Side-chain swaps in a minibinder against an integron protein

The target is an integron protein from Rhodobacterales, or possibly one domain of it.

Target sequence: MKNLLISATVATLCCSALAAQTSVEQSKSIPIMLLPDTDHGTCSIGLQVNQGGAELRSGPGTQFPVIAILEAGHVVSGCNEQDGWDGVIDGQDETCSIGISVATPRPYIGPCDSGWIDQNSLTSIYG

Starting minibinder, 65 residues: QNFHDKTNKGRLMRRIQREVNQASEEEFQEVKERFQRMYPDSDPEIREFLERAIEEMEARFAAAQ

Predicted complex (target, then binder):
């Protein structure tokens, strides 16, 4: 009946499927935001993982993939918050390209692991 | 409202208040000691906020003292 559909579908499906999947994966993570701070520089809050450990996720919600598990007692740097989640960096100071002030909010693009942790899994220890 | 400030200082104050609100009587001494350790290195505004946070917990748990 419609053999044209089979031939055209194979070629079109291949190109469309690749483009769609690439776009979806690139949109699944929410970057940590560096915020202005006049006194202490970016990401100055020290947060310690509570008993039970914590899931580090690619975005601020349980709908985002877990990208690492952090053990109880591990310390991270708190940068921003969203929807009850902390945007954190696994590391401190200039080795993570944080601690220096920024003039406006901007996404973290630096060498250290970053992600989102449920605020109830963290306790403030300095800041 | 200062608690909703997007800066690090505003985030820290909101976090301290949440920790105060969630503290149980069993946790009270540990939370108080943690705030006291934060105090010397904090800005004057944060130091004042920590003092009020400790006073709030002390009043809440007065029967345990």
């Amino acid at each position: 009946m419609k053999n044209l559909l089979i031939s055209a579908t194979v070629a079109t499906l291949c190109c469309s499927a690749l483009a769609a999947q690439t776009s979806v994966e690139q949109s699944k993570s929410i970057p940590i935001m560096l915020l202005p701070d006049t006194d202490h520089g970016t990401c100055s809050i020290g947060l310690q993982v509570n008993q039970g450990g914590a899931e580090l996720r690619s975005g601020p919600g349980t709908q985002f993939p877990v990208i690492a598990i952090l053990e109880a007692g591990h310390v991270v740097s708190g940068c921003n918050e969203q929807d009850g989640w902390d945007g954190v960096i696994d590391g401190q100071d200039e080795t993570c390209s944080i601690g220096i002030s920024v003039a406006t909010p901007r996404p973290y693009i630096g060498p250290c692991d970053s992600g989102w942790i449920d605020q109830n899994s963290l306790t403030s220890i300095y800041g | 409202q200062n608690f909703h400030d997007k800066t690090n200082k505003g985030r820290l104050m909101r976090r301290i208040q949440r920790e105060v609100n969630q503290a149980s009587e069993e946790e009270f001494q540990e939370v108080k000691e943690r705030f006291q350790r934060m105090y010397p290195d904090s800005d004057p505004e944060i130091r004042e906020f920590l003092e009020r946070a400790i006073e709030e917990m002390e009043a809440r748990f007065a029967a345990a003292q």

The target's site combines strands (I45, L47, G78 to E81, D86, L122 to Y126), loops (L35, D37, D39 to G41, S44, G127) and helical Q119 and N120.

All structures and outcomes here are computed, so every verdict on binding is a prediction, not a measurement. Each mutant is made from, and compared with, the best design so far, called the template.

The starting design has no reliable pose, so no contacts can be assigned to it. What happens with N8→Q in its first helix and S24→T in a loop?

Result: Predicted binding is greatly improved, and this mutant becomes the template. Q8 lies against the target's D37 and H40, hydrogen bonding to D37 through backbone and to the backbone of C79. T24 makes no lasting contact. Glutamine's extra reach may help, but the swaps are not tested separately here.

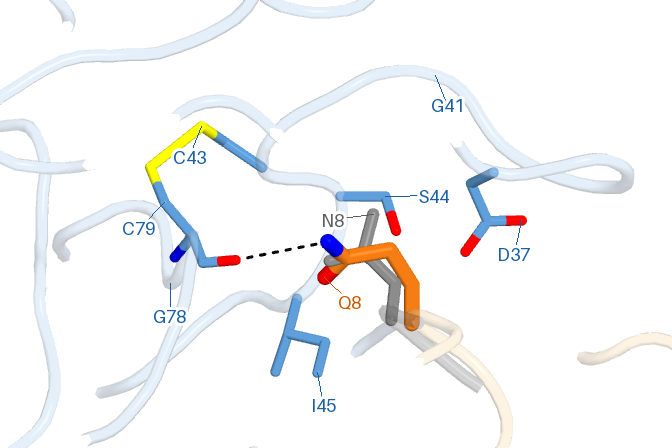
N8→Q near target D37, I45 and C79, with the old side chain gray, the new one orange and target residues blue. Only one of the repeated predictions is pictured each time, with dashes for its possible hydrogen bonds; the text counts only contacts that most of the models share.

Beside Q8, the binder's K9 forms a salt bridge with target D39 and touches H40. How does Q8→E with K9→R fare?

Result: The mutant underperforms badly in silico, with no dependable pose. Glutamate may be repelled by the acidic D37 and D39, though K9→R could share the blame.

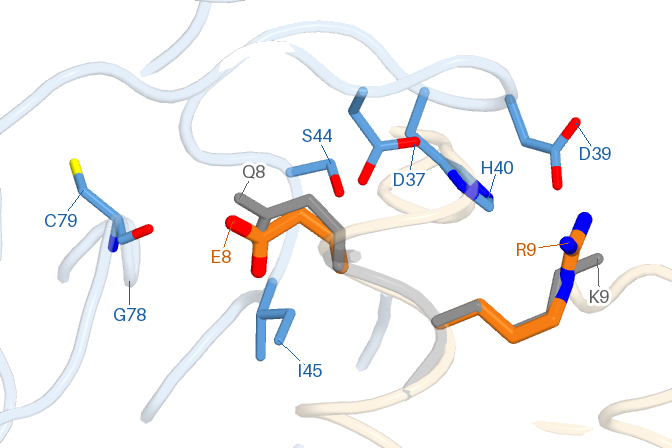
Q8→E and K9→R, overlaid on the template's pose, near target D37, D39 and H40.

L12, in the first helix, rests against the target's I45 and G127. What does L12→P do?

Result: Predicted affinity is far lower, and the binder cannot be placed with confidence. Proline lacks the backbone NH a helix needs, so it probably distorts the helix while also removing leucine's hydrophobic contact.

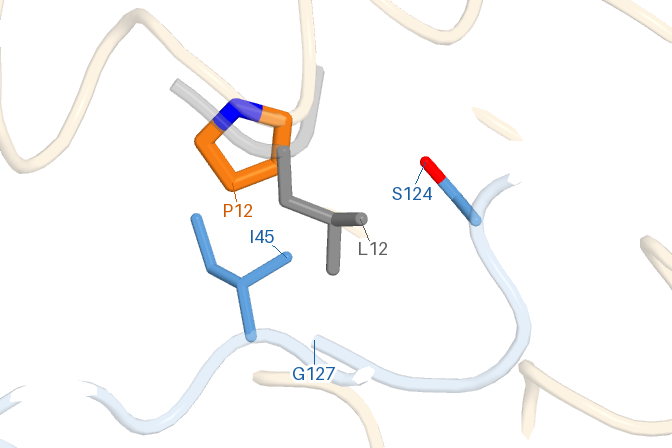
L12→P near target I45, S124 and G127.

K6 sits in a binder loop without any consistent target contact. Does K6→N matter?

Result: The modelled interface improves, and N6 is carried forward. It touches the target's L35. Binder Q8 gains a hydrogen bond to H40 and contact with I45, giving up its packing on D37 and its bond to C79. Binder R18 gains a bond to Q119, while R11 loses one to G78. Such scattered changes suggest that the helix settles differently.

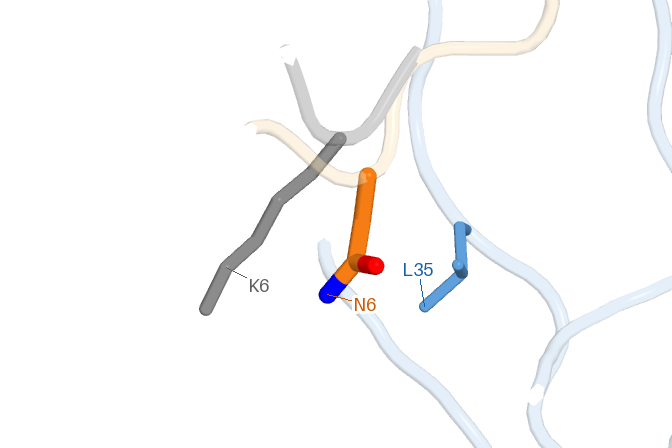
K6→N beside target L35.

Q8 now hydrogen bonds to the target's D37, H40 and G127 and packs against H40 and I45. What follows from Q8→N, one methylene shorter?

Result: Predicted binding is reduced, so Q8 stays. N8 keeps the backbone bond to D37 and finds the target's G41 and S44, but loses I45 and the bonds to H40 and G127. Binder R18 also loses its bond to Q119. Length seems to count here.

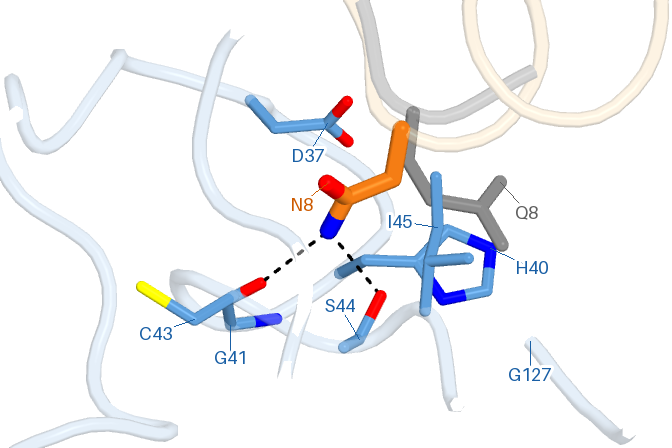
Q8→N among target D37, H40, G41, S44 and I45.

The binder's R15, in the first helix, lies on target L47 and S124 and forms a salt bridge with D86. What about R15→D?

Result: Predicted affinity falls steeply, and no trustworthy pose remains. Aspartate would face D86 with a like charge and offer little surface to L47, a likely double cost.

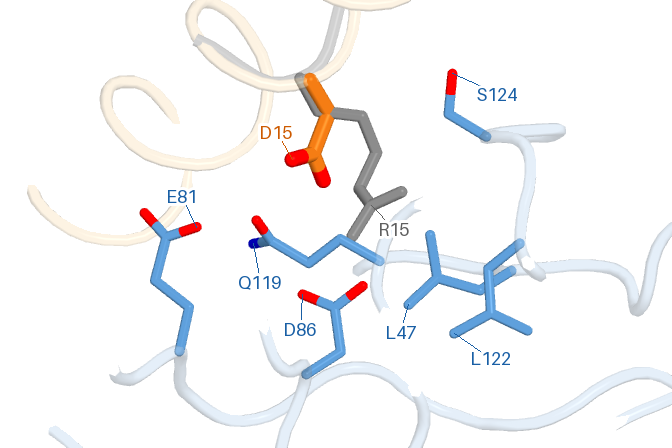
R15→D, overlaid on the template's pose, near target L47, D86 and S124.

R11 in the first helix bonds to the backbone of target C79 and lies along N80 and E81. M38 in the second helix covers S124, I125 and Y126. How do R11→S and M38→H do together?

Result: The modelled interface deteriorates sharply, leaving the pose uncertain. Serine is probably too short to reach C79, and histidine is more polar and less pliable than methionine. Either could be responsible.

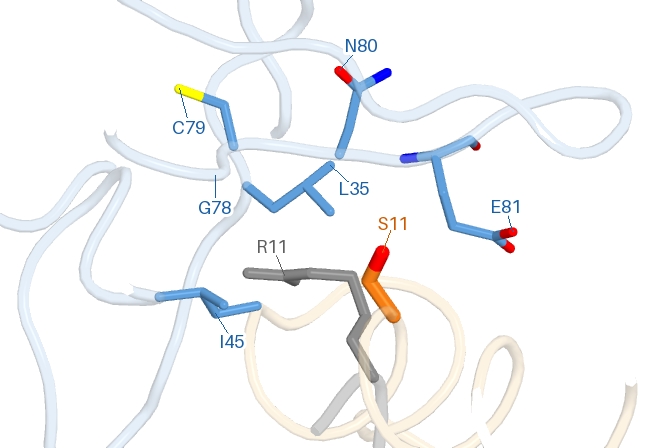
R11→S near target C79, N80 and E81.

Back at the binder's R15, with its salt bridge to D86 and its contacts with L47 and S124, what does R15→H bring?

Result: This mutant outperforms the template by a wide margin in silico and replaces it. H15 hydrogen bonds to D86 and packs against L47 and L122, although binder M38 loses touch with Y126. A compact ring seems to fit between the leucines while still serving the acid, so a salt bridge is apparently dispensable.

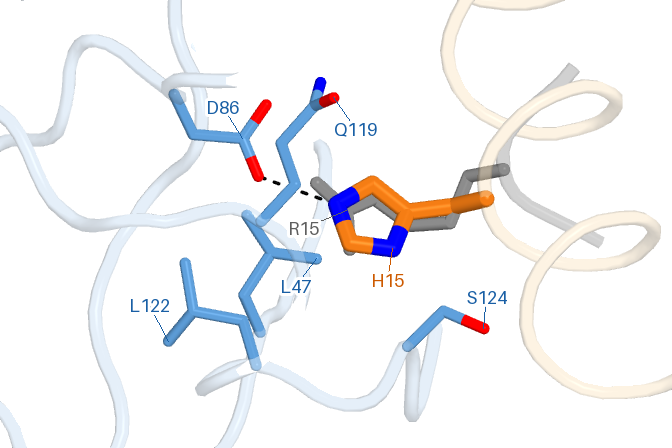
R15→H among target L47, D86, L122 and S124.

E19, one helical turn further on, rests on the target's T123 and hydrogen bonds to both the backbone and side chain of S124. What is the effect of E19→G?

Result: Predicted binding is greatly reduced, and the binder finds no convincing position. Glycine removes the side chain that grips this strand and may also loosen the helix.

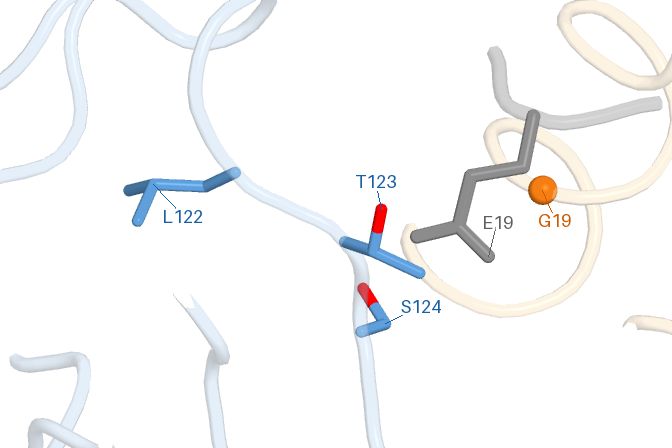
E19→G beside target L122, T123 and S124.

In the same helix, I16 only grazes target S124, while R18 packs against and hydrogen bonds to Q119. What comes of I16→L with R18→N?

Result: Predicted affinity is much lower. L16 still just brushes S124, and N18 bonds to N120 instead of Q119. Binder H15 gains a bond to S124 and M38 regains Y126, without rescuing the design. Losing arginine's reach is a plausible cause, though the pair leaves this open.

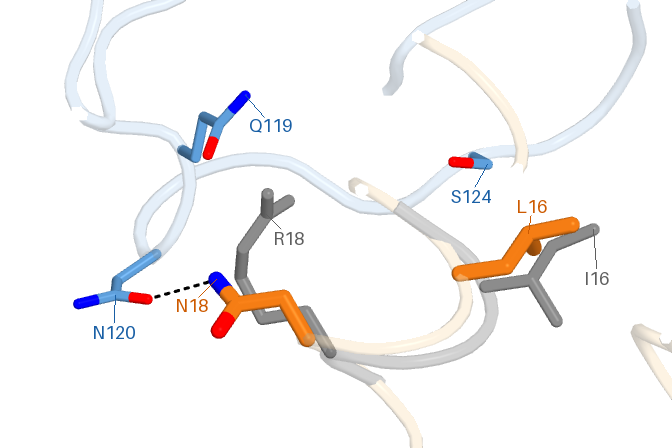
R18→N and I16→L near target Q119, N120 and S124.

From the second helix, R34 lies on target T123 and hydrogen bonds to the backbone of S124. How does R34→Y compare?

Result: It underperforms heavily in silico and yields no reliable pose. A rigid aromatic ring probably cannot reproduce the way flexible arginine reaches the strand's backbone.

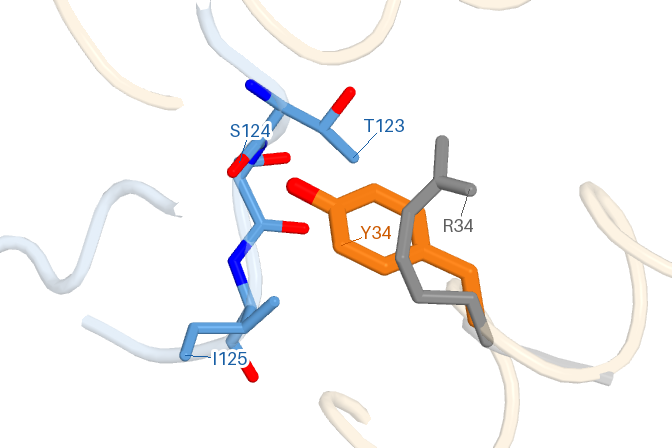
R34→Y, overlaid on the template's pose, near target T123, S124 and I125.

The binder's M38 contacts target S124 and I125, and its loop residue D43 hydrogen bonds to H40. What happens with M38→Q and D43→N?

Result: The modelled interface deteriorates markedly. Q38 still touches I125 and bonds to the S124 backbone, while binder R34 loses its bond there. N43 hardly meets H40, and binder Q8 loses its bond to H40 too. Competition for S124 and a weaker hold on H40 are both possible explanations.

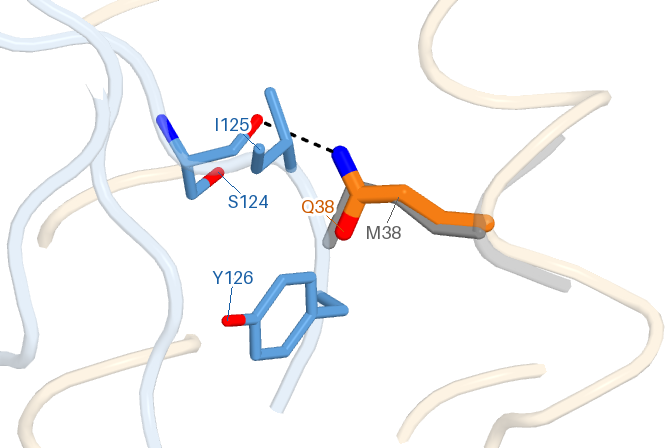
M38→Q beside target S124, I125 and Y126.

Binder R11 holds the target's C79 to E81 stretch, and H15 sits against L47, L122 and D86. What do R11→L and H15→D do?

Result: Predicted binding drops drastically, with no credible pose. Leucine's side chain cannot hydrogen bond to C79, and aspartate again faces D86. Since aspartate alone already fares badly at 15, this says little about position 11.

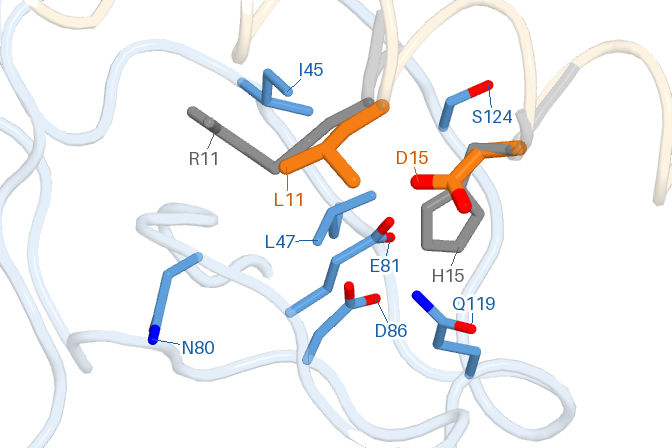
R11→L and H15→D, overlaid on the template's pose, near target L47, N80, E81 and D86.

R14, in the first helix, forms a salt bridge with target E81. What if R14→E reverses the charge?

Result: Predicted affinity is lower. E14 sits close to E81, and repulsion likely shifts the helix: binder Q8 trades its H40 bond and I45 contact for packing on D37, and H15 leaves L122.

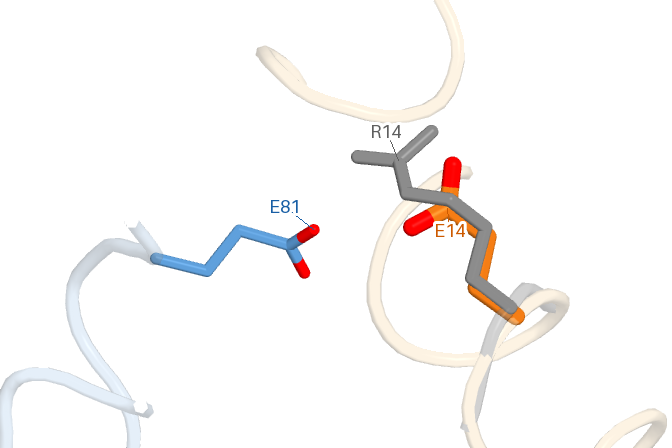
R14→E beside target E81.

Q8 bonds to the target's D37 and H40 and touches S44 and I45, while M38 covers S124 and I125. How does Q8→K with M38→V fare?

Result: The mutant falls far behind the template in silico. K8 keeps D37 and I45 and bonds to the G127 backbone, but leaves H40, to which binder D43 also loses its bond. V38 touches only Y126. Binder R11 and R14 add packing on I45 and E81, evidently too little to compensate. Neither swap can be singled out.

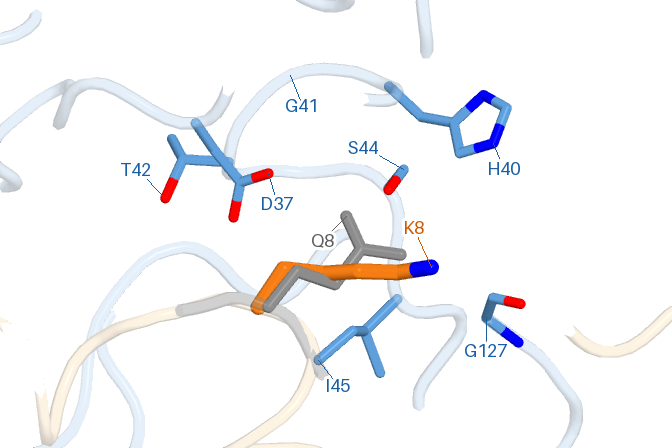
Q8→K among target D37, H40, I45 and G127.

The binder's R18 lies against target Q119 and hydrogen bonds to it. What does R18→S do by itself?

Result: Predicted binding is greatly reduced. S18 makes no persistent contact. Together with the earlier asparagine mutant, this suggests that the position needs a long side chain to reach Q119.

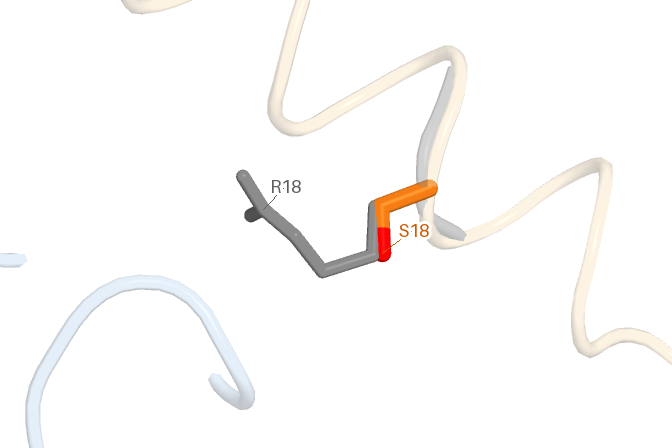
R18→S, with the old binder overlaid on the new pose and no target residue near enough to draw.

E19 grips the target's T123 and S124, and Q22, further along the first helix, hydrogen bonds to N120. What follows from E19→S with Q22→R?

Result: The modelled interface deteriorates. S19 scarcely reaches T123, and R22 bonds to the N120 backbone. Binder H15 gains contact with S124 as M38 loses it. The missing glutamate bonds are a likely cost, consistent with the glycine mutant, but R22's share is unknown.

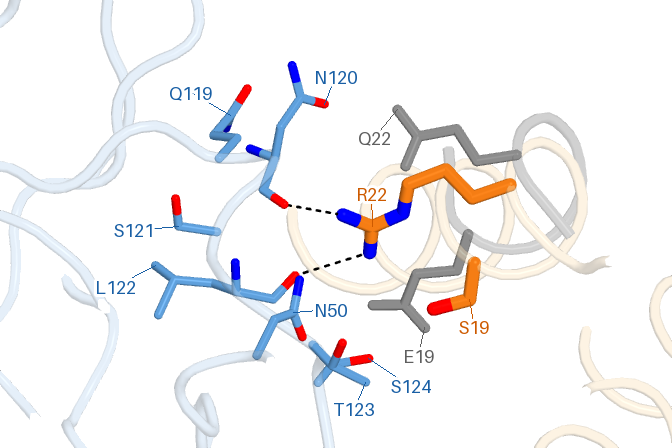
E19→S and Q22→R near target N120, T123 and S124.

Q8 hydrogen bonds to the target's D37 and H40 and packs against H40, S44 and I45. What about Q8→R?

Result: Predicted binding is essentially unchanged, and the template stays. R8 keeps the H40 bond and I45 contact, forms a salt bridge with D37 and bonds to the G127 backbone. Binder N6 gains a bond to the E81 backbone, while D43 loses its bond to H40. The gains and losses appear to cancel.

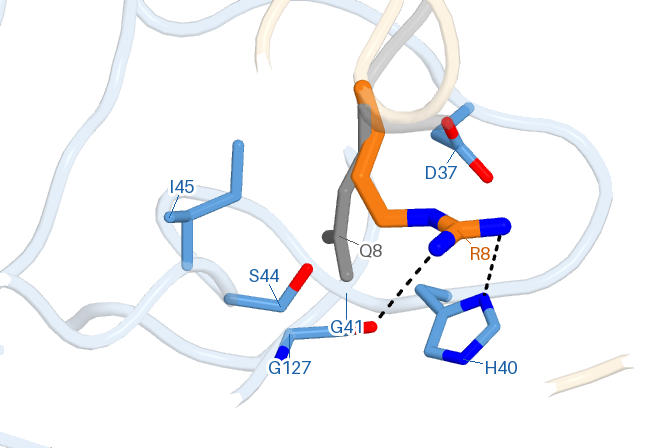
Q8→R among target D37, H40, I45 and G127.

The best design overall carries K6→N, N8→Q, R15→H and S24→T. It has a confidently modelled interface and far outperforms the start in silico.

Final sequence: QNFHDNTQKGRLMRHIQREVNQATEEEFQEVKERFQRMYPDSDPEIREFLERAIEEMEARFAAAQ

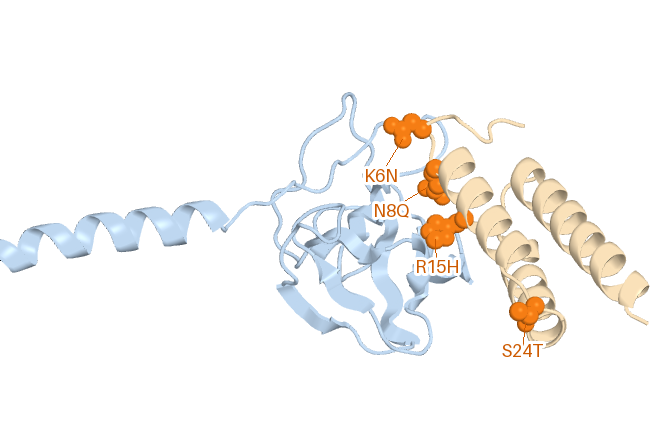
The final complex, with the target pale blue, the binder pale orange and side chains that differ from the start as orange spheres.

What does this target want from a binder? The predictions favor a first helix carrying most of the interface: a long hydrogen bonding glutamine or arginine at 8 for the target's H40 and I45, leucine at 12 against I45, a positive charge at 14 for E81, histidine at 15 for L47, L122 and D86, arginine at 18 for Q119, and glutamate at 19 for S124. Asparagine is preferred to lysine at 6, and arginine at 34 holds the S124 backbone from the second helix. The binder's R11, Q22, M38 and D43 also make contacts, but are only swapped in pairs, so their individual worth is less certain.

The predictions disfavor acids facing the target's E81 or D86, and possibly D37, along with proline at 12, tyrosine at 34, and short side chains at 8, 18 or 19.